Q: What surface does this minibinder cover on its target, an iron-sulfur cluster biosynthesis family protein from Enterococcus?

A: Its first and third helices lie across a patch of exposed loop backbone, acidic side chains and a few hydrophobic groups. All structures and outcomes here are computed, not measured.

Q: Here is the target: MKITLDEAAKEKLSAHLDSNKQLLLTFEDGVGPYSQHAMIHMQTQFSINIISPEMEKADYDEKIPSNIGDFWIKGYSREDLQEEMRIKFNPRLSAFSLSGEGGMIDDNLGFKDFTKN

And the starting binder: SEELERYAQEASGKAGALLNKYFALLREAKKEGDIERAEEIIDKAMEEIFNLYIAVYEKARQNGQYEVAEMLLQIGYMQVDFWYNKMLKVLQ

Each trial alters the best design so far, the template. What does W83H+K86R do?

A: In binder helix 3, W83 rests against target F27, D29 and Y76, and K86 pairs with target D80. The change is predicted to boost binding greatly, and this becomes the template. H83 hydrogen-bonds to D29, while R86 keeps the salt bridge and adds F27 packing and a bond to Y76's backbone. Binder Q79 also gains a bond to D29's backbone. Satisfying these polar groups probably helps, though neither mutation is tested alone.

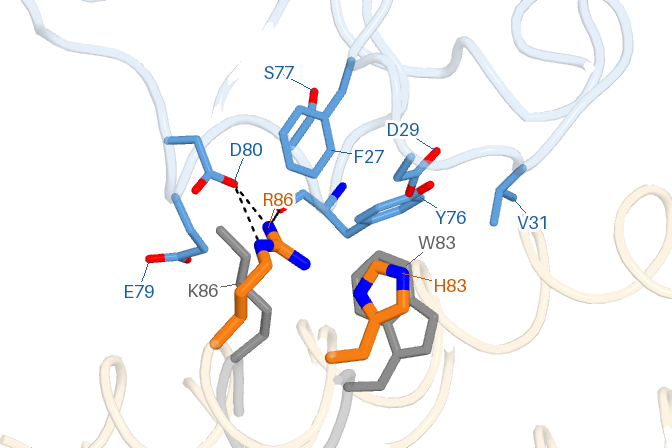
W83H+K86R near target F27, D29, Y76 and D80, with old side chains gray, new ones orange and target residues blue. Throughout, dashed lines are the polar contacts of just the one model drawn; a bond that most other predictions lack is treated as absent in the text.

Q: What about A15F+N20S+Q79K+V90S?

A: A15 and V90 touch target V31 and E79 respectively. N20 bonds to the target backbone at D59, G75 and Y76, and Q79 at D29. Predicted binding is sharply reduced. No reliable pose emerges, so the cause is unclear.

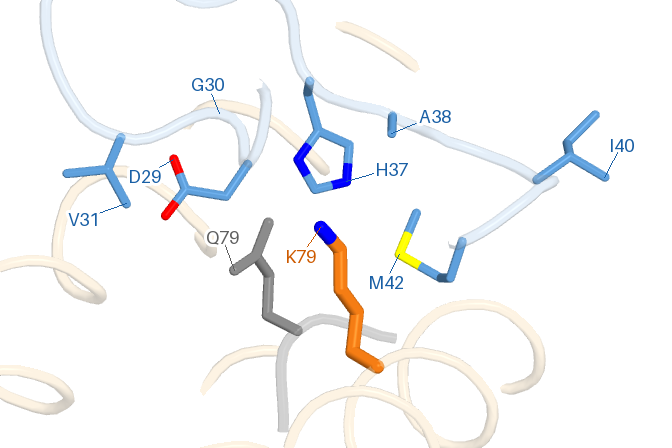
Q79K near target D29, G30 and V31.

Q: And A17L+L19P?

A: In helix 1, A17 grazes target D59, and L19 lies against target V31 and Y76. The pair is predicted to be highly damaging. The binder's placement is uncertain, but proline, lacking a backbone NH, plausibly disrupts the helix.

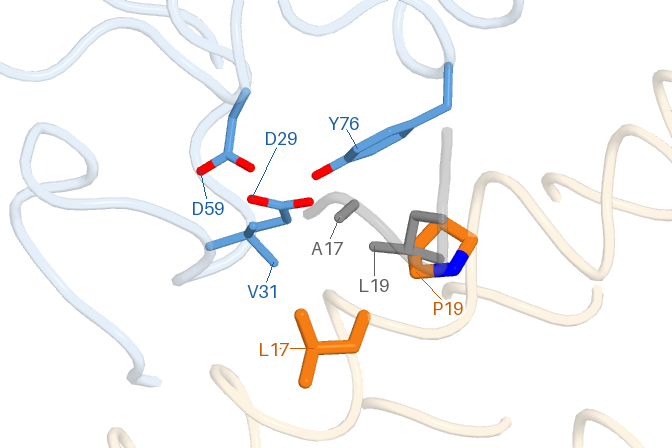
A17L+L19P beside target V31, D59 and Y76.

Q: How does A17R+R86Q fare?

A: A17 skims target D59, while R86 engages target F27, Y76 and D80. This is predicted to be neutral, so the template stays. R17's backbone bonds to D59, Q86 hydrogen-bonds to D80, and binder K89 forms a salt bridge with D80. These gains may offset the loss of R86's contacts.

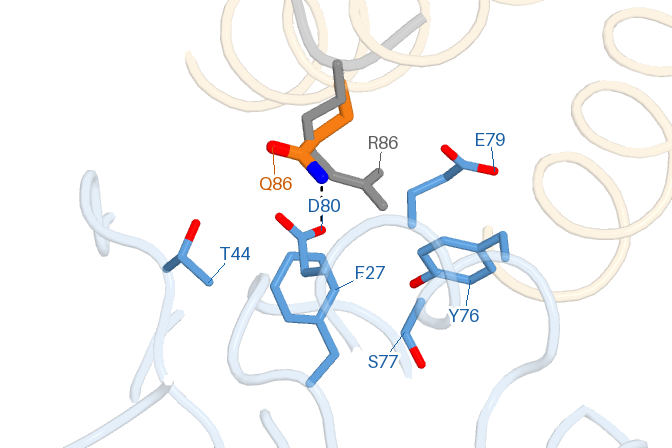
R86Q with target F27, Y76 and D80.

Q: What happens with L4F+S12A+N20S+H83S?

A: L4 brushes target A38, S12 bonds to target G30's backbone, N20 holds its backbone partners, and H83 bonds to target D29. The variant is expected to be a much weaker binder. It sits differently, with F4 on target H41, A12 on A38, S20 bonding to target G30 and G32, and S83 lacking a steady partner. Losing the original hydrogen bonds may permit the shift.

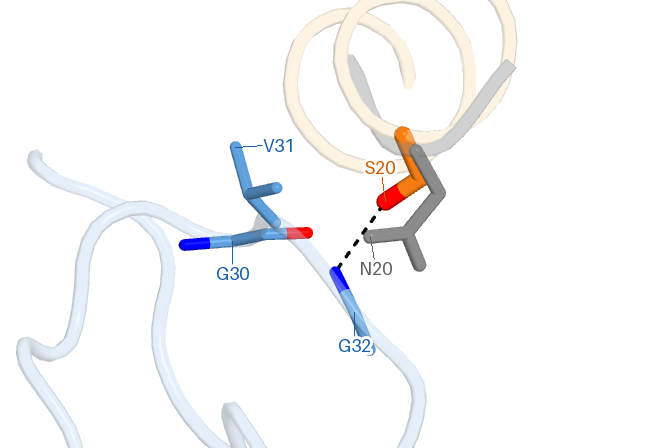
N20S near target G30, V31 and G32, with the old binder laid onto the new pose.

Q: And N20H+R27A?

A: In helix 1, N20 bonds to the target backbone and R27 forms a salt bridge with target E79. Predicted binding is reduced. H20 keeps the bond to target D59 and adds one to D61, but loses those to G75 and Y76. The salt bridge goes, as does H83's bond to target D29. Any of these losses could matter.

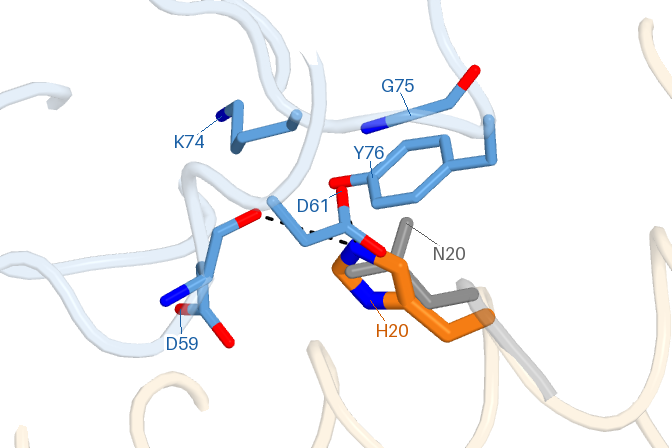
N20H among target D59, D61, G75 and Y76.

Q: What does G13I+N20S+F23Y+H83Y give?

A: G13 lies just within reach of target D59, N20 bonds to backbone, F23 rests on target Y76 and E79, and H83 bonds to target D29. The set is predicted to be strongly deleterious. I13 meets target G32, Y23 retains Y76, and Y83 still bonds to D29. S20 only grazes the target, so serine may be too short to replace asparagine.

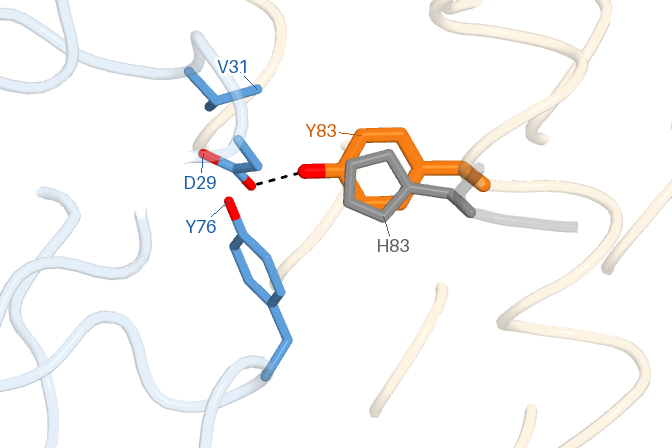
H83Y beside target D29, V31 and Y76.

Q: What about S12E+G13E+Q79K+F82K?

A: S12 and Q79 bond to the backbone of target G30 and D29 respectively, G13 skims target D59, and F82 covers target F27, D29 and M42. These mutations are predicted to diminish binding severely. There is no dependable pose, though burying new charges is plausibly costly.

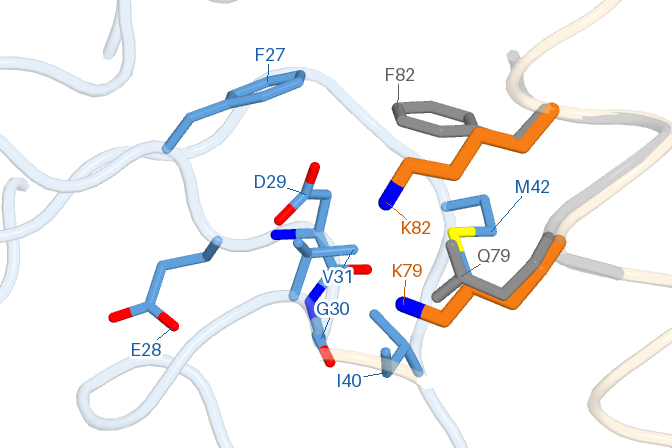
Q79K+F82K near target F27, D29 and M42, with the variant laid onto the earlier design's pose.

Q: And Q9H+L19S?

A: Q9 contacts target Q36, and L19 contacts target V31 and Y76. A far weaker binder is expected. Its position is unresolved, but small, polar serine probably cannot supply leucine's hydrophobic packing.

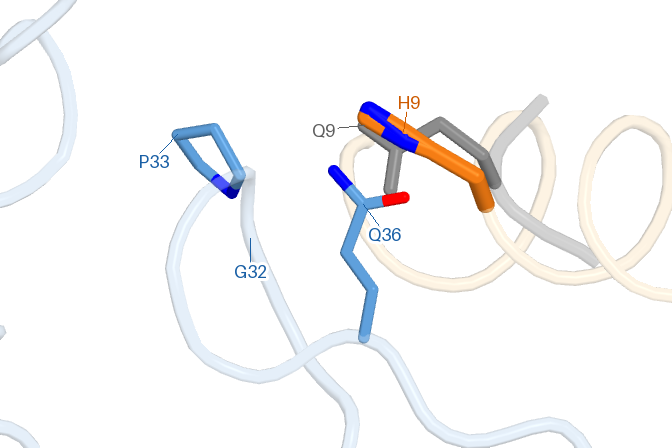
Q9H near target G32, P33 and Q36, with the variant laid onto the earlier design's pose.

Q: How does A17S+F23N+A55D+Q65L fare?

A: A17 brushes target D59, and F23 lies on target Y76 and E79. A55 in helix 2 and Q65 in a loop make no lasting target contact. The combination is predicted to be beneficial and becomes the template. N23 keeps both neighbors and hydrogen-bonds to E79, S17's backbone bonds to D59, and binder S12 gains a backbone bond with target G32. An amide may suit the acidic E79 better than a phenyl ring, though the mutations' effects cannot be separated.

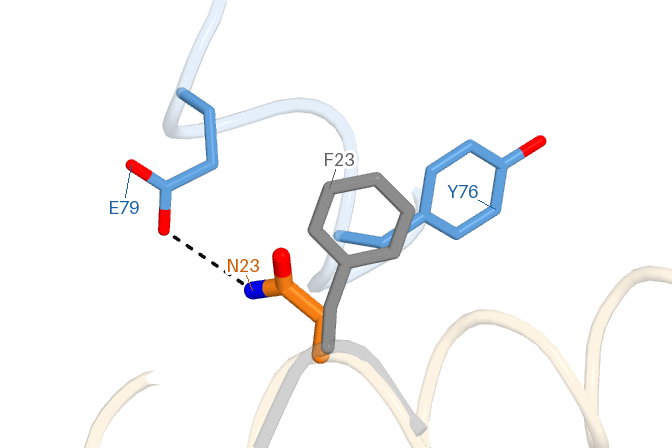
F23N beside target Y76 and E79.

Q: What happens with A8Y+S17K+D55A+H83R?

A: A8 touches target M39, S17 and H83 bond to target D59 and D29 respectively, and D55 has no steady partner. Predicted binding is greatly reduced. Y8 bonds to target G30, K17 keeps the backbone bond, and R83 forms a salt bridge with D29. However, binder N23 loses target E79 and binder F82 loses target M42, suggesting that the larger side chains unsettle the fit.

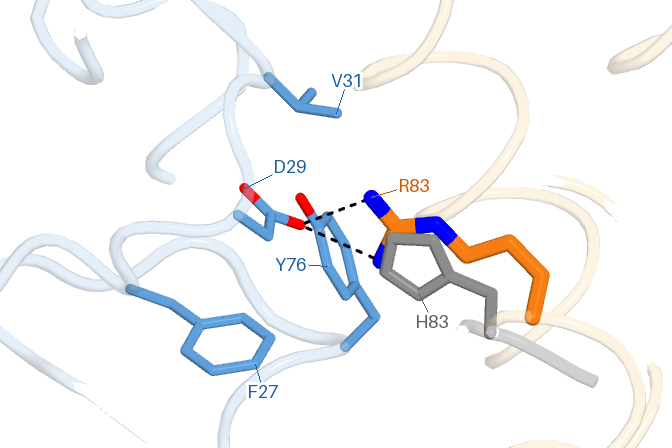
H83R with target F27, D29, V31 and Y76.

Q: And A8I+A24P?

A: A8 sits against target M39, while A24 has no stable target contact. This trial is predicted to be very damaging. No trustworthy pose results, and proline within helix 1 is a plausible cause.

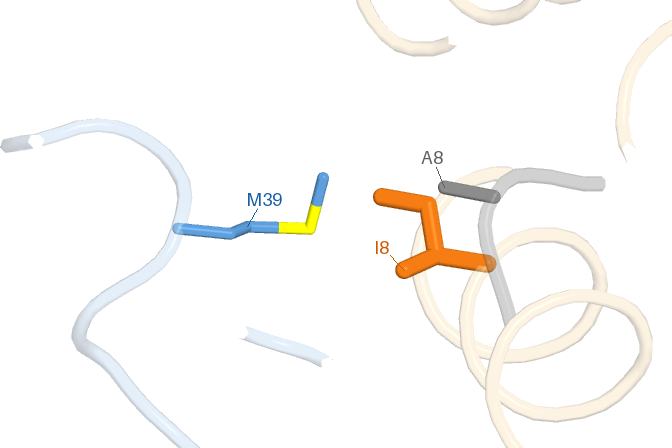
A8I beside target M39.

Q: What does N20I+N23Y do?

A: N20 bonds to the target backbone, and N23 to target E79. The pair is predicted to diminish binding markedly. I20 leans on target D59 and D61, and Y23 on target Y76, without those hydrogen bonds. Binder S17 and H83 lose theirs too. Packing seems a poor substitute here.

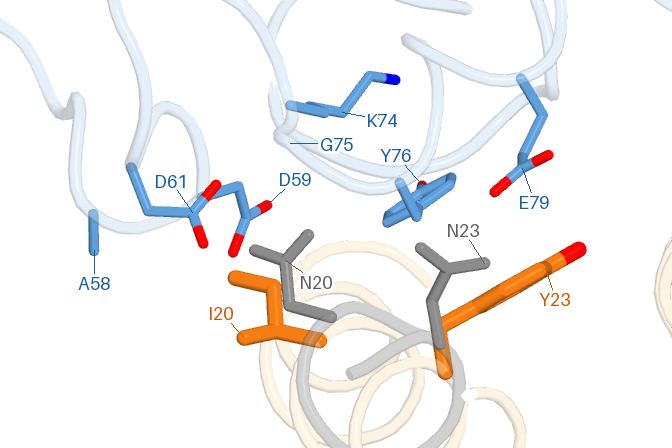
N20I+N23Y among target D59, D61, Y76 and E79.

Q: What about N20R+V90Y?

A: N20 links the backbones of target D59, G75 and Y76, and V90 touches target E79. The variant is expected to be a weaker binder. R20 pairs with D59 and bonds to target A58's backbone, and Y90 stays on E79, but binder S17 and N23 lose their bonds. A salt bridge apparently does not make up for the lost network.

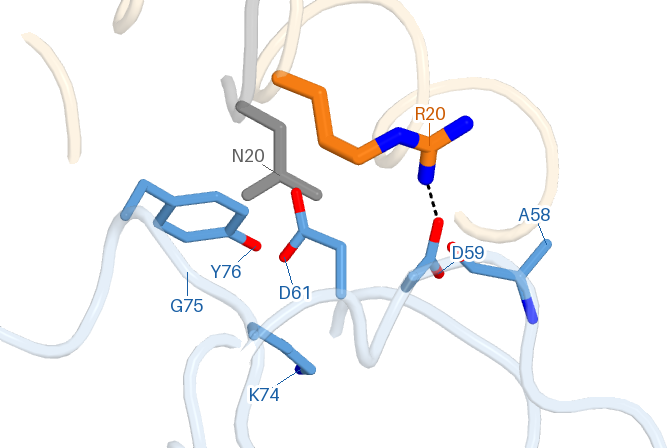
N20R near target A58, D59 and D61.

Q: And A15L+L19F+H83F+V90I?

A: A15 and L19 share target V31, L19 also meets target Y76, H83 bonds to target D29, and V90 touches target E79. Together the mutations are predicted to be highly deleterious. Without a reliable pose, crowding at V31 and phenylalanine's inability to hydrogen-bond to D29 are only guesses.

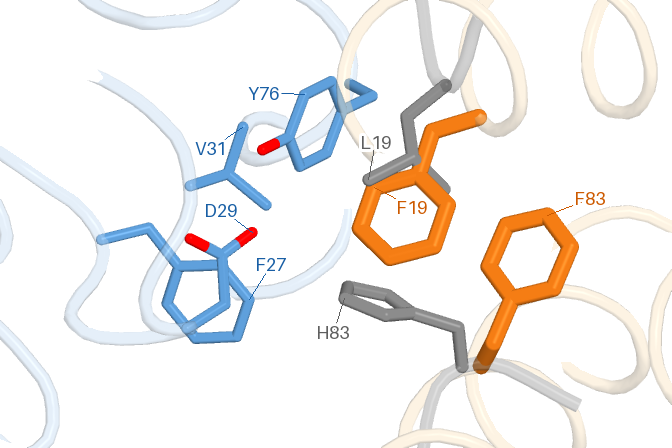
L19F+H83F with target F27, D29, V31 and Y76.

Q: How does N23F+Q62A fare?

A: N23 touches target Y76 and bonds to target E79, while Q62 in helix 2 has no steady target contact. Predicted binding is reduced. F23 packs against both residues without the hydrogen bond, which may explain the drop, even though binder Q9 gains a bond to target Q36.

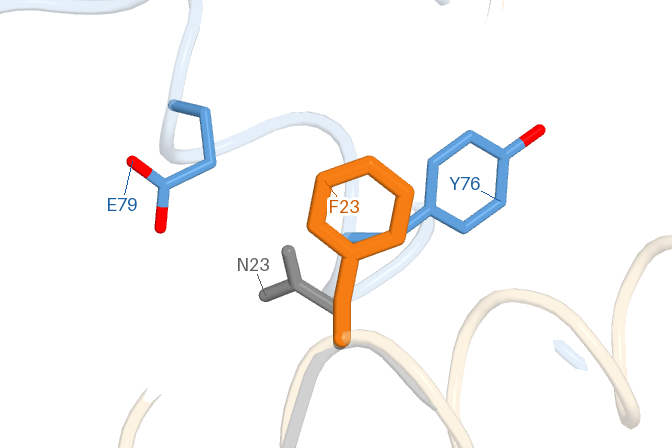
N23F beside target Y76 and E79.

Q: And A8I+N23F?

A: A8 rests on target M39, and N23 engages target Y76 and E79. This is predicted to be damaging. I8 loses M39, and F23 packs without bonding to E79. Binder F82 loses target M42, and H83 its bond to target D29. Both N23F trials point toward asparagine here, although neither isolates it.

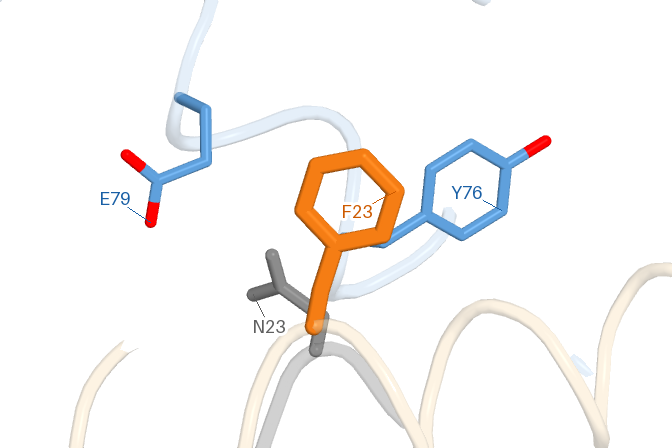
N23F with target Y76 and E79.

Q: Which design is best overall?

A: The one carrying W83H+K86R and A17S+F23N+A55D+Q65L. It has a confidently modelled interface and is expected to be a much stronger binder than the start.

Its sequence is: SEELERYAQEASGKAGSLLNKYNALLREAKKEGDIERAEEIIDKAMEEIFNLYIDVYEKARQNGLYEVAEMLLQIGYMQVDFHYNRMLKVLQ

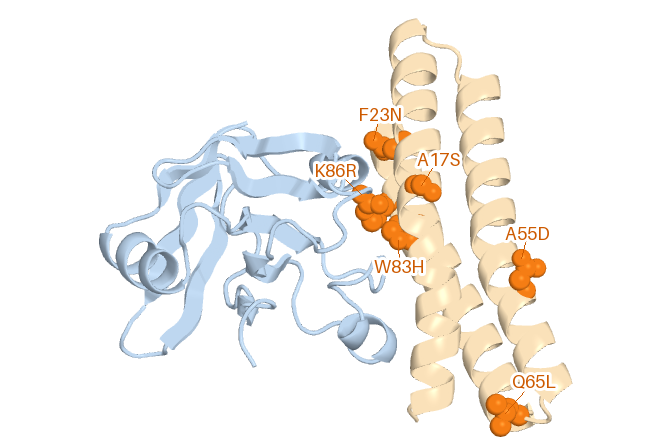
The final complex, with the target pale blue, the binder pale orange and side chains that differ from the start as orange spheres.

Q: What does this target want from a binder?

A: The predictions favor well-placed polar side chains around modest hydrophobic packing. On binder helix 1, that means a small serine at 12 for the target's G30 loop, asparagine at 20 for the backbone of target D59, G75 and Y76, and asparagine at 23 with arginine at 27 for target E79. On helix 3, they favor glutamine at 79 and histidine at 83 for target D29, and a hydrogen-bond donor such as arginine at 86 for target D80. Binder A15 and L19 cover target V31, while binder F82 covers target F27 and M42.

They disfavor replacing N20, putting proline in helix 1, and adding bulk or charge at the packed positions. Because every trial combines mutations, each single-position preference remains an inference.